# Nanobody design against an Acidilobus YjbQ family protein

Target, a YjbQ family protein from Acidilobus: MKFINETLDVRTRDRFDVIDVTDRVREFLYRNNVTNGLLMISVPHTTAAVTINEAETGLMDDILTAVKRLFEPGGPWKHNLIDNNAHAHIAASFIGNSRCLAVINGSPKLGRWQRVLLVEMDGPRTRHLELTFIGE

Starting nanobody, numbered sequentially like the target: QVQLVESGGGLVQAGGSLRLSCAASGSITNVVSQGWYRQAPGKQRELVATIKSDGITAYADSVKGRFTISRDNAKNTVYLQMNSLKPEDTAVYYCRHKIRNDYDDEYYWGQGTQVTVSS

All structures and binding effects here are predicted by computation, not measured in a laboratory.

## The binder's CDR3 loop

From the prediction, I'd call N101D neutral for binding. The binder's N101 only grazes target R125, and aspartate makes no steady contact, so the new charge apparently finds no partner. The starting design remains the parent, the best design so far, on which each mutant is built.

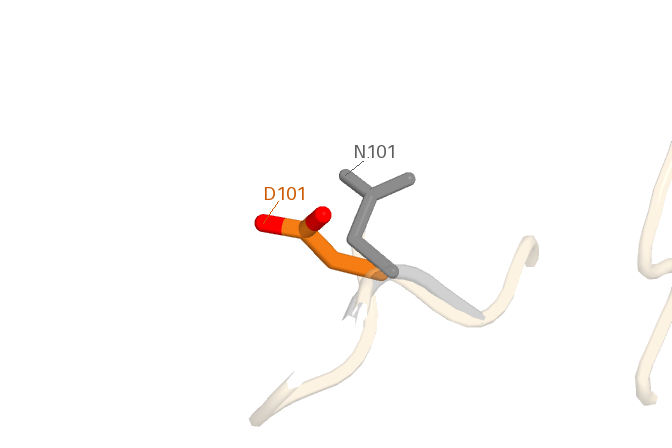
Close-up of N101D, with the old side chain gray and the new one orange; target residues, blue in these views, are too distant to appear. Dashes in these pictures mark polar contacts in a single prediction; the discussion ignores those that don't recur across predictions.

The model says D105I greatly weakens the interface. The binder's D105 forms a salt bridge with target R125, though it also lies near the like-charged target D122. With isoleucine, no reliable binding pose emerges. A hydrocarbon side chain cannot hydrogen-bond and probably suits these charged surroundings poorly.

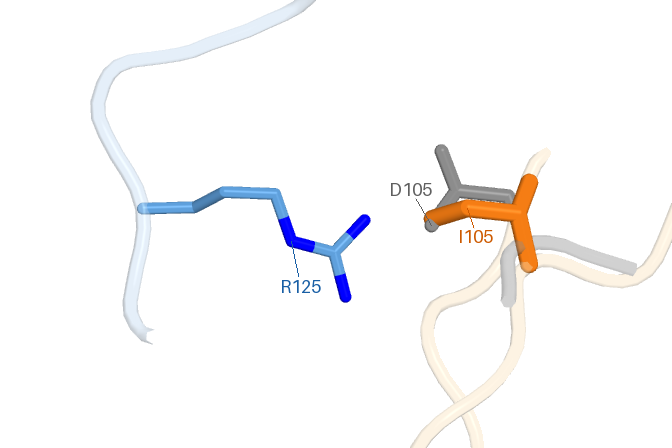
D105I laid onto the parent's pose, with target R125.

Against the parent, D104Q loses on predicted affinity. The binder's D104 rests against target H45 and T46, hydrogen-bonding to both the side chain and backbone of T46. Glutamine is polar too, but longer and uncharged, and the mutant's placement is uncertain. Reach or charge may matter here.

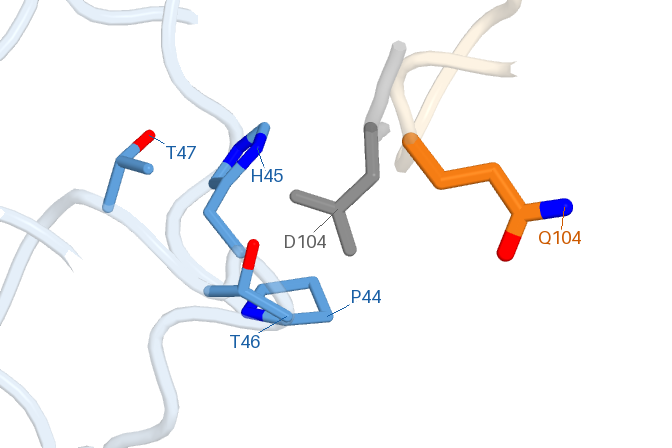
D104Q beside target P44, H45, T46 and T47.

The R100S change seems to hurt predicted binding. The binder's R100 lies against target R125 despite their shared positive charge, as arginines can by stacking. Serine hardly reaches R125. Framework Y37 gains a hydrogen bond to the backbone of target D83, but that apparently fails to compensate.

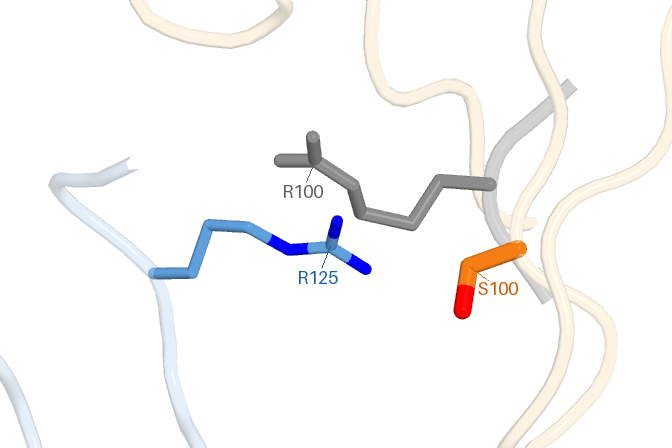
R100S beside target R125.

Y103R is predicted to leave the nanobody a much weaker binder. Its Y103 packs against target P44, H45 and H128 and hydrogen-bonds to E130, while its backbone bonds to H45 and R125. The arginine mutant has no dependable pose, perhaps because it brings positive charge close to target R125.

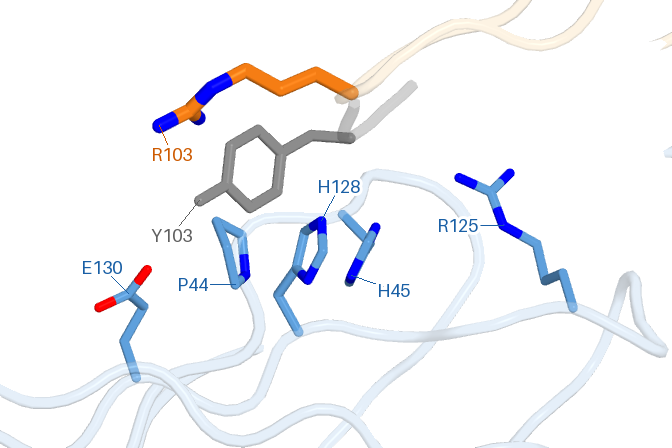
Y103R among target P44, H45, R125, H128 and E130.

Carrying R100L, the binder is impaired in modelled binding. Leucine, like serine, makes only glancing contact with target R125. The binder's Y37 gains contacts with target L81 and D83, but its D102 and D104 lose hydrogen bonds to target H128 and T46, respectively. Arginine may therefore help position the rest of the loop.

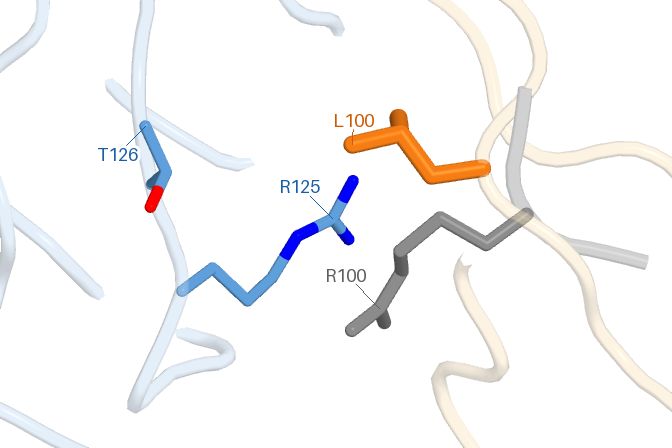
R100L beside target R125 and T126.

I'd call D104G a heavy loser for predicted binding. Glycine removes the side chain that fits against target H45 and T46, and the model finds no convincing complex. Added backbone flexibility could compound the loss.

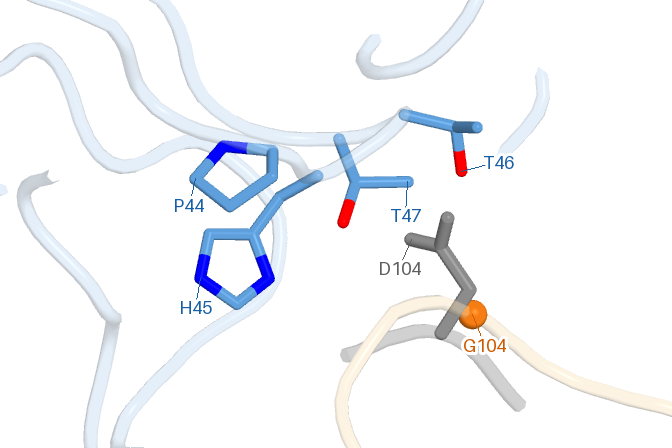
D104G beside target P44, H45, T46 and T47.

The model says D104S also sharply weakens the interface, again without a settled pose. Serine offers a hydroxyl, but it is shorter than aspartate and neutral. Polarity alone seems insufficient beside target H45 and T46.

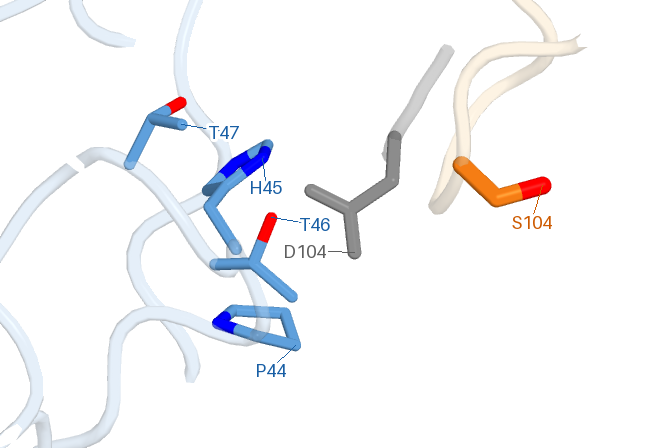
D104S beside target P44, H45, T46 and T47.

## CDR3 near target R125

Against the parent, N101G wins on predicted affinity. Asparagine and glycine both merely brush target R125, so the contacts do not explain the gain. Glycine permits backbone angles that other residues disfavor, which may let CDR3 settle more comfortably. This mutant becomes the parent.

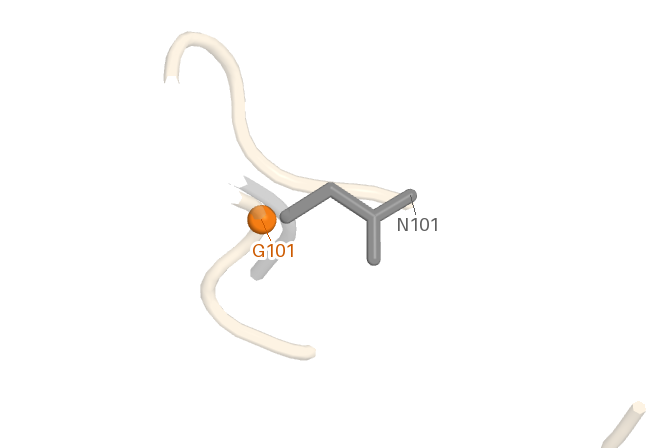
N101G, with no target residue near enough to draw.

The R100Q change seems to hurt predicted binding badly. Glutamine keeps some of arginine's length and polarity, yet the mutant cannot be placed with confidence. Serine, leucine and glutamine all remove the charge repulsion with target R125 and all fare worse, suggesting that arginine's reach and flat guanidinium group outweigh that cost.

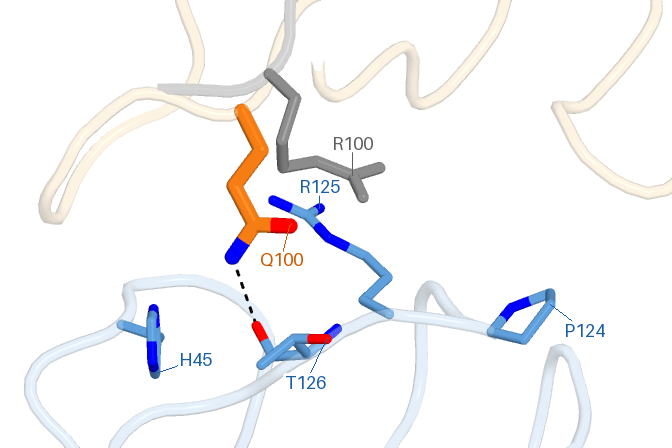
R100Q near target H45, P124, R125 and T126.

G101K is expected to leave the nanobody a far weaker binder. Lysine has the same marginal contact with target R125 as glycine, so contacts again explain little. It may restrict the loop or add unwelcome positive charge near R125.

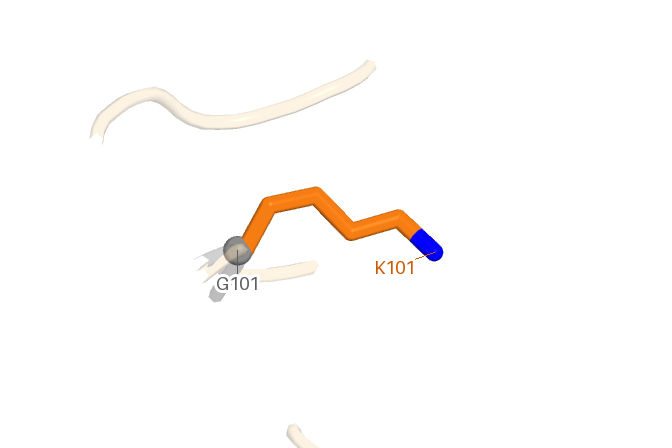
G101K, with no target residue close enough to show.

## CDR3 positions 103 to 105

Carrying D104R, the binder is severely impaired in predicted binding and has no credible pose. Arginine reverses the charge and adds bulk where aspartate fits against target H45 and T46. With glutamine, glycine and serine also losing, this site appears to favor a short carboxylate.

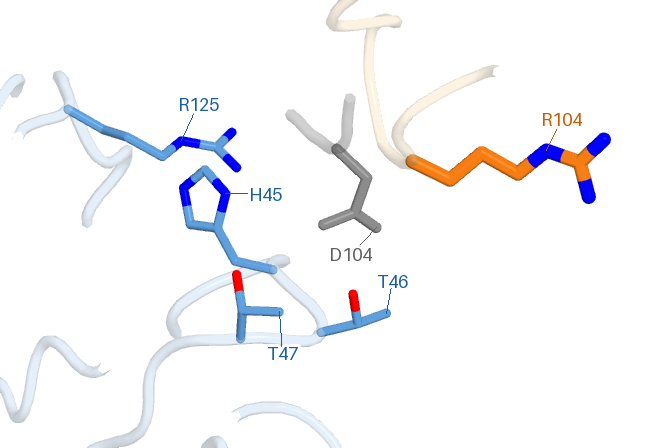
D104R near target H45, T46, T47 and R125.

On the prediction, I'd call Y103D a winner for binding. Aspartate gives up tyrosine's broad packing, hydrogen-bonds to target H128, and the pose shifts. The framework's Y37 and Q44 lose their contacts with target I82 and L81, respectively. In CDR1, V32 now packs against target D83, and S33 both touches I82 and hydrogen-bonds to its backbone.

The ring is thus dispensable, and the contrast with Y103R suggests that negative charge suits this arginine-rich part of the target. The gain may also come from the rearrangement as a whole. The parent now carries N101G/Y103D.

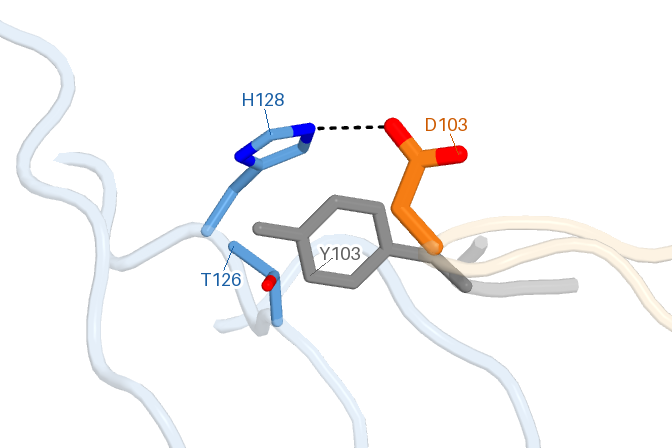
Y103D with target T126 and H128, the earlier binder laid onto the mutant's pose.

The model says D105N strengthens the interface. In the shifted pose, the binder's D105 still pairs with target R125 but sits near the acidic target residues D83 and D122. Asparagine, similar in size but neutral, hydrogen-bonds to D83 and R125. The binder's R100 also trades its salt bridge with D83 for hydrogen bonds to the backbone of target D122, G123 and P124.

The likely advantage is that an amide relieves repulsion while keeping the polar bonding that isoleucine cannot offer. The parent becomes N101G/Y103D/D105N.

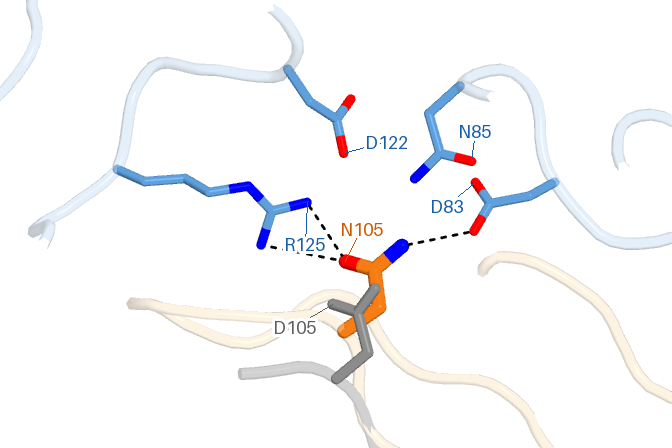
D105N among target D83, N85, D122 and R125.

## The target segment from H79 to D83

Against the parent, K52T loses heavily on predicted affinity. The binder's K52, in CDR2, packs against target L81 and hydrogen-bonds to the backbone of N80 and D83, at the end of a helix. Lysine's amino group suits the carbonyls exposed at such ends. Threonine is probably too short to reach them, and no trustworthy pose emerges.

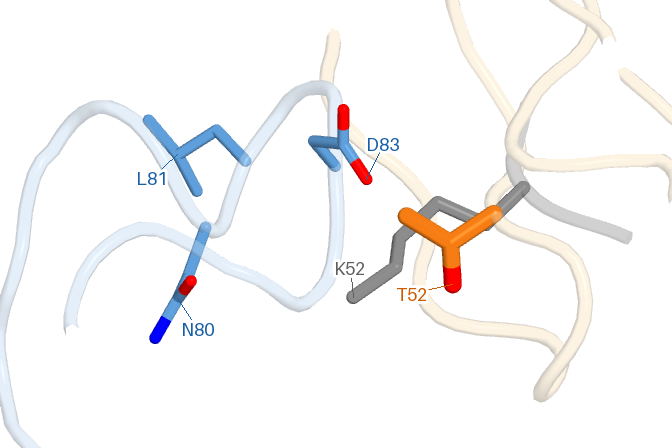
K52T beside target N80, L81 and D83.

The S33G change seems to hurt predicted binding greatly. The binder's S33 nestles against target I82 and hydrogen-bonds to its backbone. Glycine has no side chain for either job, and the pose becomes uncertain. Even a small residue can apparently serve as an anchor.

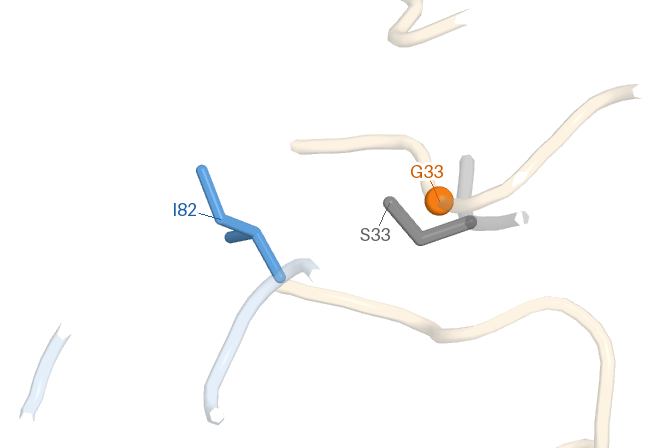
S33G beside target I82.

K98A is modelled as leaving the nanobody a much weaker binder. Its K98, in CDR3, hydrogen-bonds to target H79 and packs against D83 while forming a salt bridge with it. Alanine only skims target I82. The binder's T50 and Y107 gain hydrogen bonds to the target's L81 backbone and D83, respectively, but these seem a poor substitute for the charge pair.

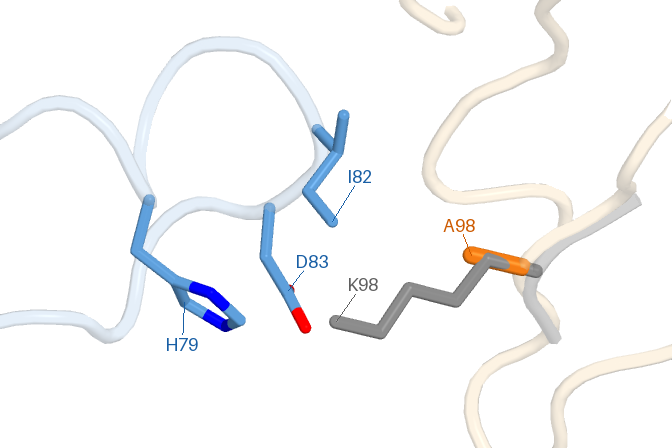
K98A near target H79, I82 and D83.

Carrying K98T, the binder is impaired in predicted binding, though less than with alanine. Threonine hydrogen-bonds to the backbone of target I82, which may soften the loss. The binder's Y107 again bonds to target D83, while its R96 stops packing against I82. Neither replacement supplies lysine's reach or charge, and the parent is kept.

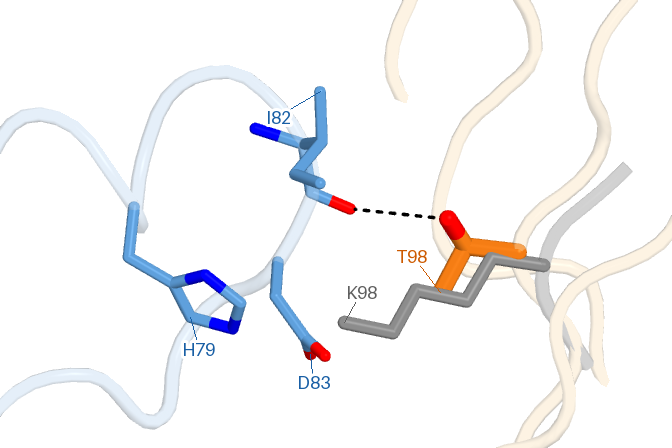
K98T near target H79, I82 and D83.

## The whole interface

The best design is N101G/Y103D/D105N, which has a confidently modelled interface and is predicted to bind far better than the starting nanobody.

Final sequence: QVQLVESGGGLVQAGGSLRLSCAASGSITNVVSQGWYRQAPGKQRELVATIKSDGITAYADSVKGRFTISRDNAKNTVYLQMNSLKPEDTAVYYCRHKIRGDDDNEYYWGQGTQVTVSS

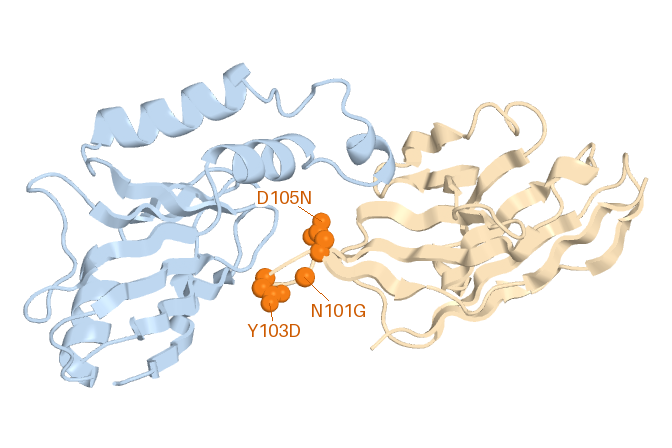
The final complex, with the target pale blue, the binder pale orange and the side chains that differ from the start as orange spheres.

The predictions favor a binder that holds two parts of this target. At the segment from H79 to D83, they favor long, positive side chains at binder positions 52 and 98, to reach the backbone and pair with D83, and a small hydroxyl at 33 against I82. The binder's V32, T50, R96 and Y107 add packing there, though none was mutated.

Along the target stretch from D122 to H128, and at nearby H45, the predictions favor a polar CDR3 with carefully placed charges. Binder R100 bonds to the target backbone and pairs with D122, while G101 bonds to R125 through its own backbone. Acidic residues follow: the untested D102 meets target R11 and T126, D103 meets H128, and D104 now engages H45 and R127, although its substitutions were all tested before the pose shifted. Position 105, between acidic and basic target residues, does best with a neutral amide.

The predictions argue against positive charge at binder positions 101, 103 and 104, a hydrophobic side chain at 105, and trimming the side chains of S33, K52, K98, R100 or D104.